# Reshaping a nanobody against an anti-sigma factor antagonist

Our target is the anti-sigma B factor antagonist, or stage II sporulation protein AA, from Lachnospiraceae: MVITKSLNGTEETFKVEGRLDTLAAPALLDELEQMDDHVDSVVFDFSELEYISSMGLRALVIASKKVNGALVIKNVSPRIMSILSTTGLDNTIRIE

Our starting nanobody is: QVQLVESGGGLAQAGGSLRLSCAASGRTFGLYSMAWFRQPPGKEREFVAAGQWSSGSTYYADSVKGRFTISRDNAKNTVYLQMNSLKPEDTAVYYCAAAAPPPGGSIDEEVYWGQGTQVTVSS

Co-folded model of the target and the binder:
Amino acid sequence: MVITKSLNGTEETFKVEGRLDTLAAPALLDELEQMDDHVDSVVFDFSELEYISSMGLRALVIASKKVNGALVIKNVSPRIMSILSTTGLDNTIRIE
Amino acid sequence: QVQLVESGGGLAQAGGSLRLSCAASGRTFGLYSMAWFRQPPGKEREFVAAGQWSSGSTYYADSVKGRFTISRDNAKNTVYLQMNSLKPEDTAVYYCAAAAPPPGGSIDEEVYWGQGTQVTVSS
């Protein structure tokens, strides 16, 4: 899994590539914990995300809470969308 | 189903080095990643480092970045933690972890833990 970050104003984008598996999820959580205090919104770019575990999904929920729901997931593949729909996260997290 | 055995812990002085090993045995097919966690005295277990064998990607907690290196011998199902420039705050029980997806392609991966190895760094 590769995480690429970019900051535009107070919006931080995380591009996540490959497998956001259980033992990779702490790395994403560490990046979220280290966000600058002035970041008030988050974008996840899943254009190259191949797989997400239950722990990876928990990291998305934590990110959403950190920015008071100002989180969007973009470029979701059909496979990842199926996981988000089955778990109900598509009802609580904005997906574009 | 998977047994993880850590070794290489012990006493070190500040600025010193230690190398931890974690050997995986049993049903090791499907292990996609292995990691190190640690539990400092009186604290909760915290992430140290992880590696994904399929991509070759490695991850580090900020507190160890540049000082610790995770590596894996895929042929031996063994992961290593090279710990350089040790500090007293690195004192902890170090745990090896491995993850595998359950049968049927579920997102609920199983995590296996070793028994831990003590690392003590004195000033």
């Amino acid at each position: 899994m590769v995480i690429t970050k970019s900051l535009n104003g107070t919006e931080e984008t995380f591009k996540v590539e490959g497998r956001l598996d259980t033992l990779a999820a702490p790395a994403l959580l560490d990046e979220l914990e280290q966000m600058d205090d002035h970041v008030d919104s988050v974008v996840f770019d899943f254009s190259e995300l191949e797989y997400i575990s239950s722990m990876g999904l928990r990291a998305l929920v934590i990110a959403s809470k950190k920015v008071n729901g100002a989180l969007v997931i973009k470029n979701v593949s059909p496979r990842i969308m199926s996981i988000l729909s089955t778990t109900g996260l598509d009802n609580t997290i904005r997906i574009e | 189903q998977v047994q993880l055995v850590e070794s290489g812990g012990g006493l070190a002085q500040a600025g010193g080095s230690l190398r931890l090993s974690c050997a995986a045995s049993g049903r090791t097919f499907g292990l996609y990643s292995m990691a190190w966690f640690r539990q400092p005295p009186g604290k909760e277990r915290e992430f140290v480092a992880a590696g994904q064998w399929s991509s070759g990607s490695t991850y580090y907690a900020d507190s160890v970045k540049g000082r610790f290196t995770i590596s894996r011998d895929n042929a031996k199902n063994t992961v290593y933690l090279q710990m350089n420039s040790l500090k007293p705050e690195d004192t902890a029980v170090y745990y090896c972890a491995a993850a595998a997806p359950p049968p049927g392609g579920s997102i609920d991966e199983e995590v296996y833990w070793g028994q831990g190895t003590q690392v003590t760094v004195s000033s």

We number both chains sequentially, without an antibody scheme. Every structure and binding effect here is computed, and none has been tested experimentally.

Let's look at the site. Target L23 lies in a loop, against nanobody S33, A35, F37 and A99. On one side, CDR2 residues Q52, S57 and Y59 hydrogen-bond to the backbone of target M1. On the other, CDR3 residues 107 to 109 meet target T22 and the stretch from Y51 to S54. We compare each design with the best so far, the parent sequence.

## Y59→F, I107→M and V111→A

This first design is predicted to be strongly deleterious. Without its hydroxyl, CDR2 position 59 loses the bond to target M1, and in CDR3 the shortened residue 111 lets go of target T22. Methionine reaches target L57 and T87 but leaves I83. Any of these could contribute, and we keep the starting sequence.

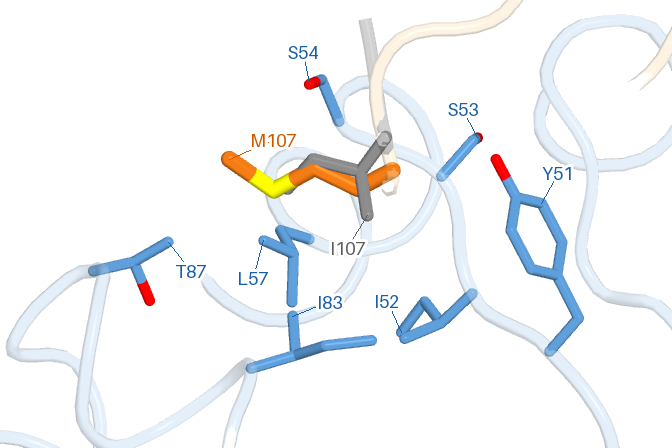
I107→M near target S54, L57, I83 and T87, with the old side chain gray, the new one orange and target residues blue. Each close-up shows one of several predicted models, with close polar atoms joined by dashes; the description keeps to bonds found in a majority of the models.

## S33→D and Y59→H

Predicted affinity is much lower, and no reliable complex emerges. Aspartate puts a charge where CDR1 meets hydrophobic target L23, while histidine shortens the side chain that reached target M1. Both are plausible costs.

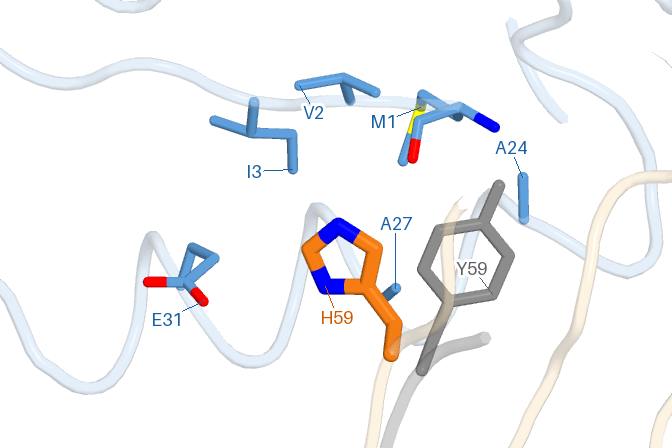
Y59→H with target M1, A24, A27 and E31.

## A35→M, S55→I and S57→W

Together these are expected to hurt badly, and the binding mode becomes uncertain. Methionine may crowd target L23, which alanine already touches. In CDR2, both serines near target M1 become bulky, removing the hydroxyl through which S57 bonds to it.

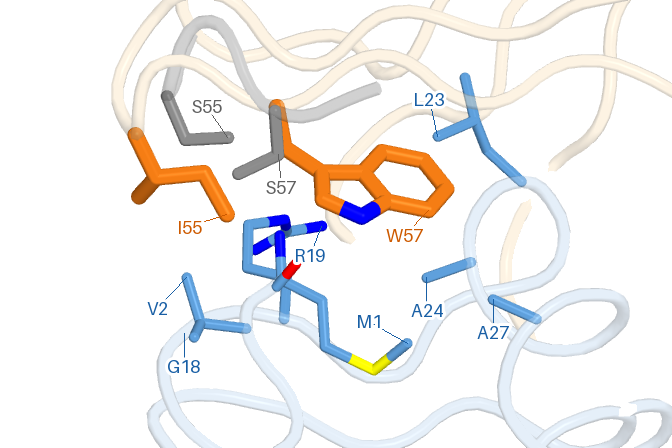
S57→W and S55→I around target M1, V2 and R19.

## S33→Y and A97→W

Here too, predicted affinity falls steeply, with no dependable placement of the nanobody. S33 rests against target L23 and A97 just grazes it, so two aromatic rings probably overfill the space that leucine occupies.

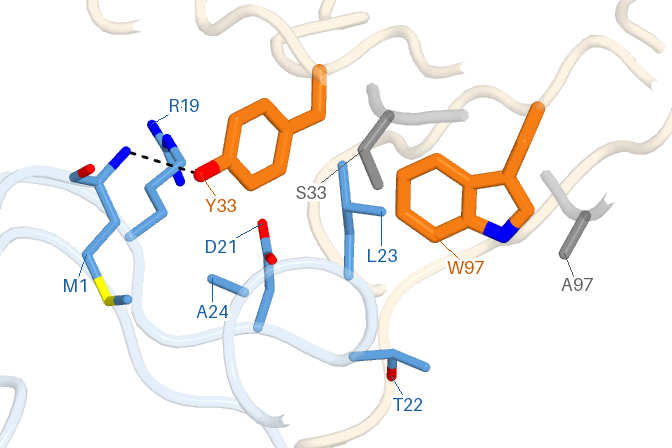
S33→Y and A97→W around target D21, T22 and L23.

## A35→M and D108→Q

This pair is predicted to be highly deleterious, leaving the pose unresolved. Glutamine alters the CDR3 group that hydrogen-bonds to target S54. Methionine again adds bulk beside target L23, which makes it a suspect, though we never see it alone.

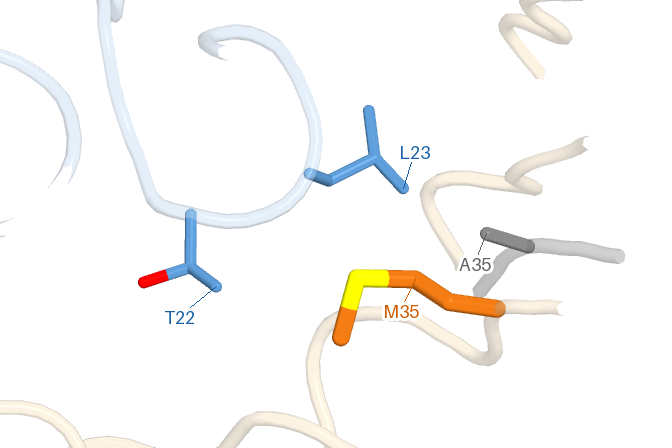
A35→M beside target T22 and L23.

## A98→I and D108→G

These CDR3 mutations are expected to hurt, though less severely. Isoleucine gets no better hold on target L23 than alanine. Glycine gives up the bond to target S54 and makes a backbone bond to target R19, while nanobody Q52 loses target D21. The exchange appears unfavorable, so the starting sequence stays.

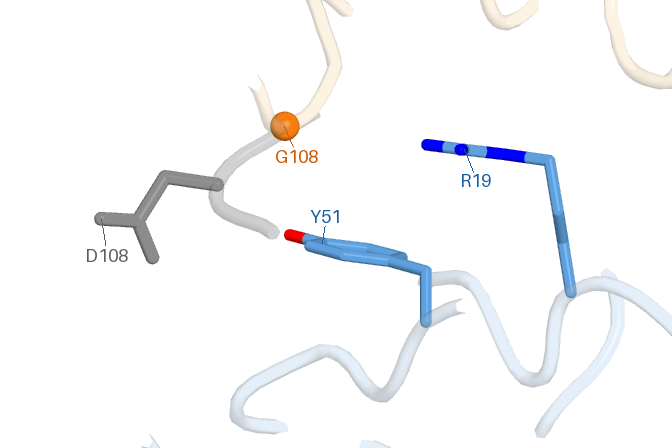
D108→G with target R19 and Y51, the old binder superposed on the new pose.

## Q52→P, S55→K and A98→S

The combination is predicted to be neutral. Proline abandons the glutamine's bonds to target M1, R19 and D21, but lysine lies against target V2 and forms a salt bridge with E17. Position 98 still only brushes target L23. Gain and loss may cancel, and we carry nothing forward.

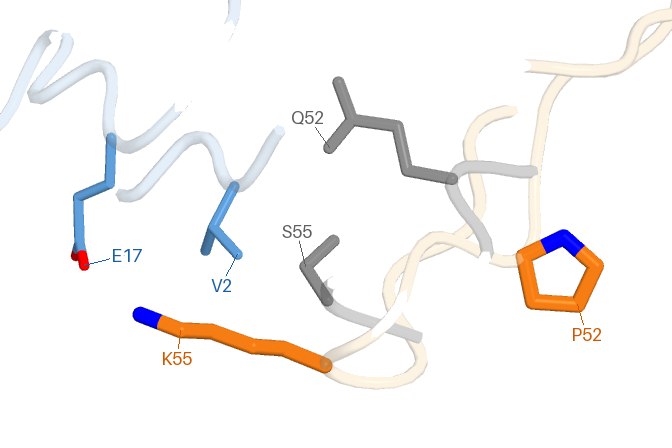
Q52→P and S55→K with target V2 and E17, the old binder overlaid on the new pose.

## Y32→H and Q52→L

Predicted affinity is far lower, and we get no trustworthy pose. Leucine cannot make the glutamine's side-chain hydrogen bonds, and this time no new salt bridge is on offer at 55. Nanobody Y32 only skims target R19 and D21, so histidine's part is unclear.

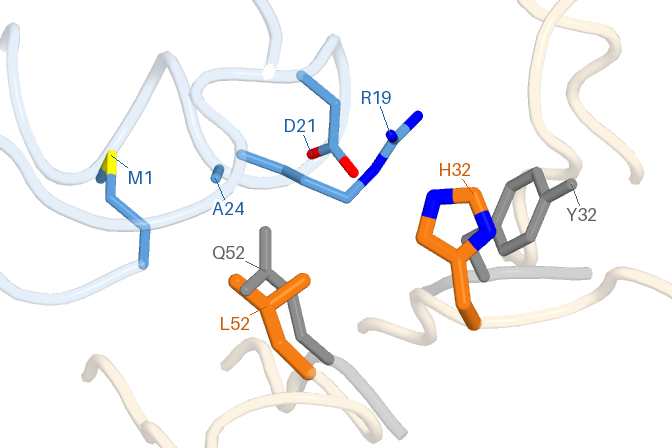
Q52→L and Y32→H near target M1, R19 and D21.

## Y32→D and G105→D

These aspartates are predicted to be beneficial, and both enter the parent sequence. In CDR3, position 105 goes from no stable contact to a salt bridge with R79, on a target helix. In CDR1, D32 sits close to target D21, a like charge. The salt bridge is the likelier source of the gain, but the two are not separated.

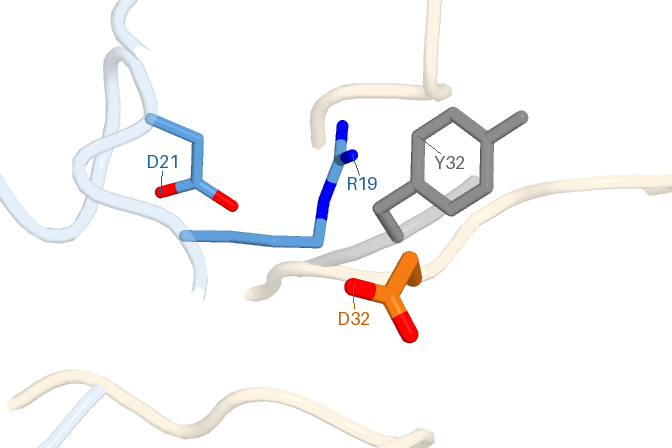
Y32→D beside target R19 and D21.

## M34→Y, A35→F and I107→N

This design is expected to hurt greatly, and its docking is unreliable. M34 hardly meets target L23, but A35 presses against it and may have no room for a ring. Asparagine also puts a polar group where isoleucine covers hydrophobic target I83.

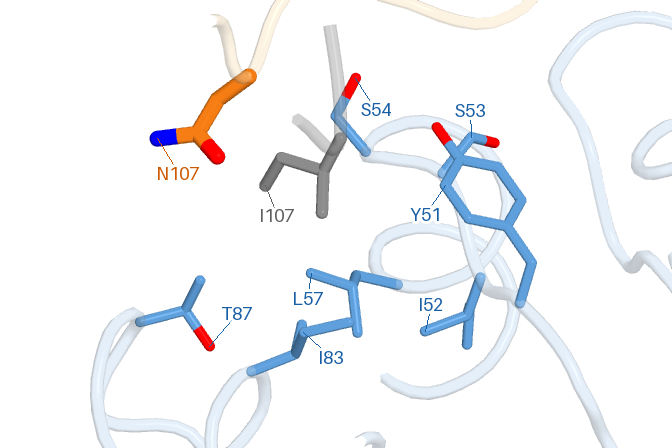
I107→N near target S53, S54 and I83, the variant superposed on the earlier pose.

## D32→E, S33→V and S57→V

Predicted affinity drops sharply, without a convincing complex. In the parent sequence, S33 hydrogen-bonds to target D21 and S57 to target M1, and valine can do neither through its side chain. Glutamate, meanwhile, keeps a negative charge near target D21. We cannot apportion the loss.

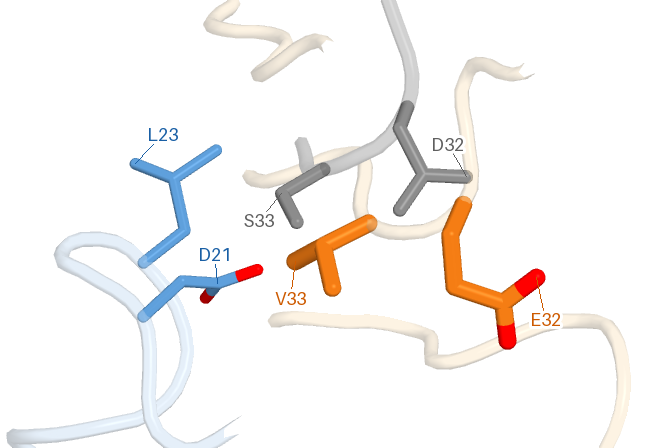
S33→V and D32→E beside target D21 and L23.

## Q52→Y

This single mutation is predicted to be strongly deleterious. Tyrosine lies against target M1 and A24 and bonds to the A24 backbone, but the glutamine's bonds to target M1, R19 and D21 disappear. Nanobody S33 and A97 also lose target L23, suggesting that the ring disturbs the center of the interface.

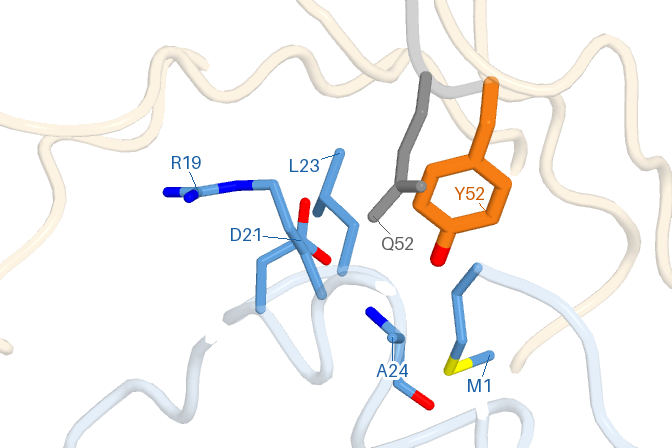
Q52→Y among target M1, R19, D21, L23 and A24.

## A97→N

On its own, this is expected to hurt severely, and no pose can be trusted. In the parent sequence, A97 at the base of CDR3 touches target L23. A larger, polar amide presumably fits poorly against that leucine.

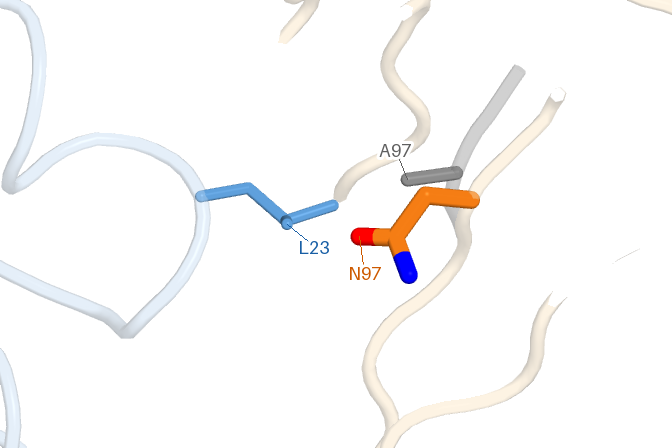
A97→N next to target L23.

## M34→Y

Predicted affinity is higher, so Y34 joins the parent sequence. Like methionine, it has only marginal contact with target L23. Elsewhere, nanobody S55 gains a bond to target M1 and A99 loses target L23, which does not clearly explain the result. The earlier loss involving Y34 thus points toward its companions, A35→F and I107→N.

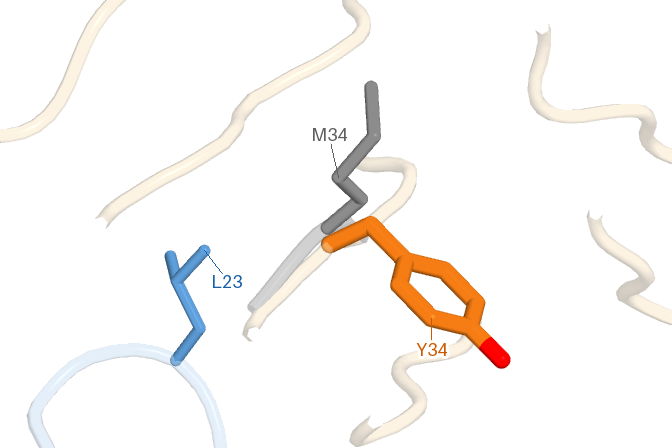
M34→Y near target L23.

## D108→E

This is predicted to be neutral. Both acids hydrogen-bond to target S54, so the position seems to tolerate the extra length. We keep aspartate.

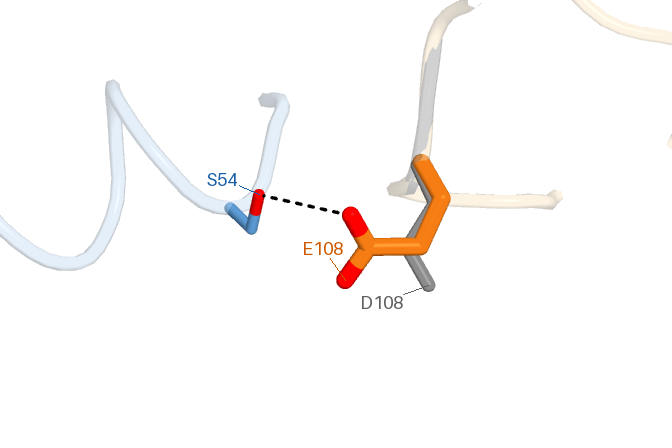
D108→E with target S54.

## S55→R, S57→L and A99→S

These mutations are expected to help, and all three pass into the parent sequence. Both CDR2 serines give up their bonds to target M1. In return, arginine forms salt bridges with target E17 and E50, and leucine lies across target M1, V2 and E17. S99 stays marginal, while nanobody D32 now pairs with target R19. Matching the acidic patch and covering the target's N-terminus probably outweigh the lost bonds, although no mutation is isolated.

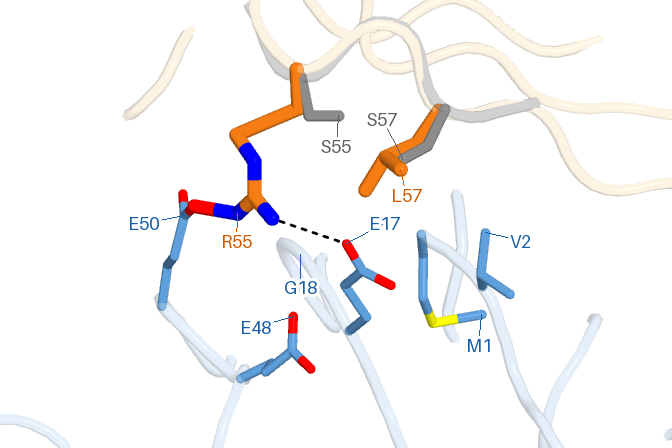
S57→L and S55→R near target M1, V2, E17 and E50, the old binder laid over the new pose.

## D32→K, R55→K and Y59→H

This set is predicted to be highly deleterious, and the parent sequence stands. Reversing the charge at 32 removes its salt bridge with target R19. Lysine at 55 holds target E50 but loses E17. Histidine keeps target I3 and A27 but loses V2 and the tyrosine's hydrogen bond to E31. Nanobody E109 picks up target R19, apparently without making up the difference.

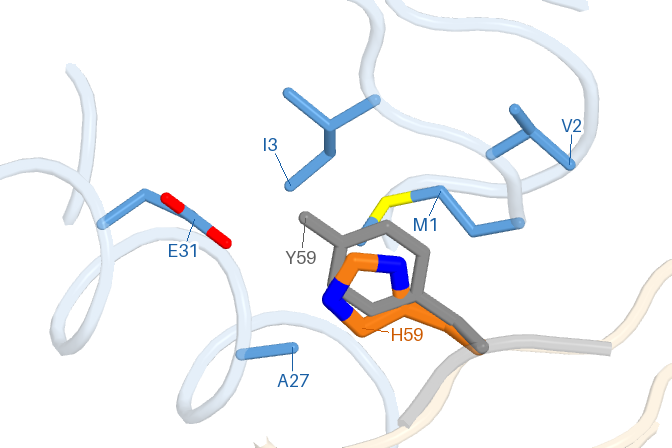
Y59→H with target V2, I3, A27 and E31.

## What this target wants from a binder

The best design carries Y32→D, M34→Y, S55→R, S57→L, A99→S and G105→D. Its modeled interface is confident, and its predicted affinity is far above where we began.

Its sequence is: QVQLVESGGGLAQAGGSLRLSCAASGRTFGLDSYAWFRQPPGKEREFVAAGQWSRGLTYYADSVKGRFTISRDNAKNTVYLQMNSLKPEDTAVYYCAASAPPPGDSIDEEVYWGQGTQVTVSS

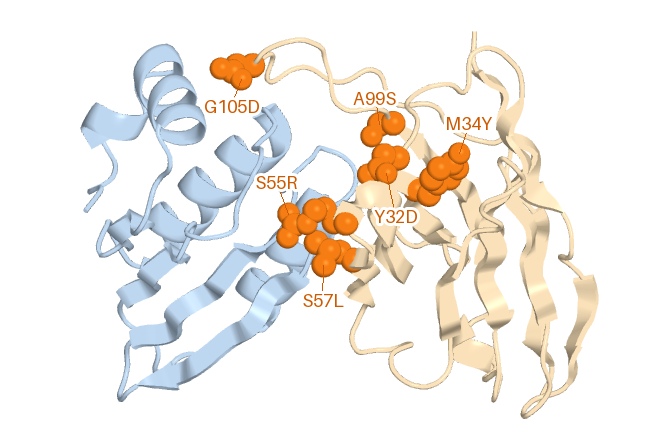
The final complex, with the target pale blue, the binder pale orange and side chains changed from the start as orange spheres.

At the center, the predictions favor leaving room for target L23: small nanobody A35 and A97, flanked by F37 and V111, with S33 bonding to nearby target R19 and D21. Every design that enlarges 33, 35 or 97 fares much worse, though only A97→N is tried alone. Neighboring position 34 favors tyrosine, for reasons the contacts leave open.

Around that center, they favor complementary charges: nanobody D32 for target R19, R55 for target E17 and E50, and D105 for target R79. These arrive in combinations, so their individual contributions are uncertain.

At the target's N-terminus, the favored arrangement is nanobody Q52 for backbone hydrogen bonds, L57 for nonpolar contact, and Y59 for a ring against target I3 and A27 and a hydroxyl toward E31. In CDR3, it is hydrophobic I107 against target I83, either acid at 108, and E109 bonding to target T22.

Above all, the predictions argue against crowding target L23, putting an aromatic ring at 52, or giving up hydrogen bonds and salt bridges without supplying a comparable contact.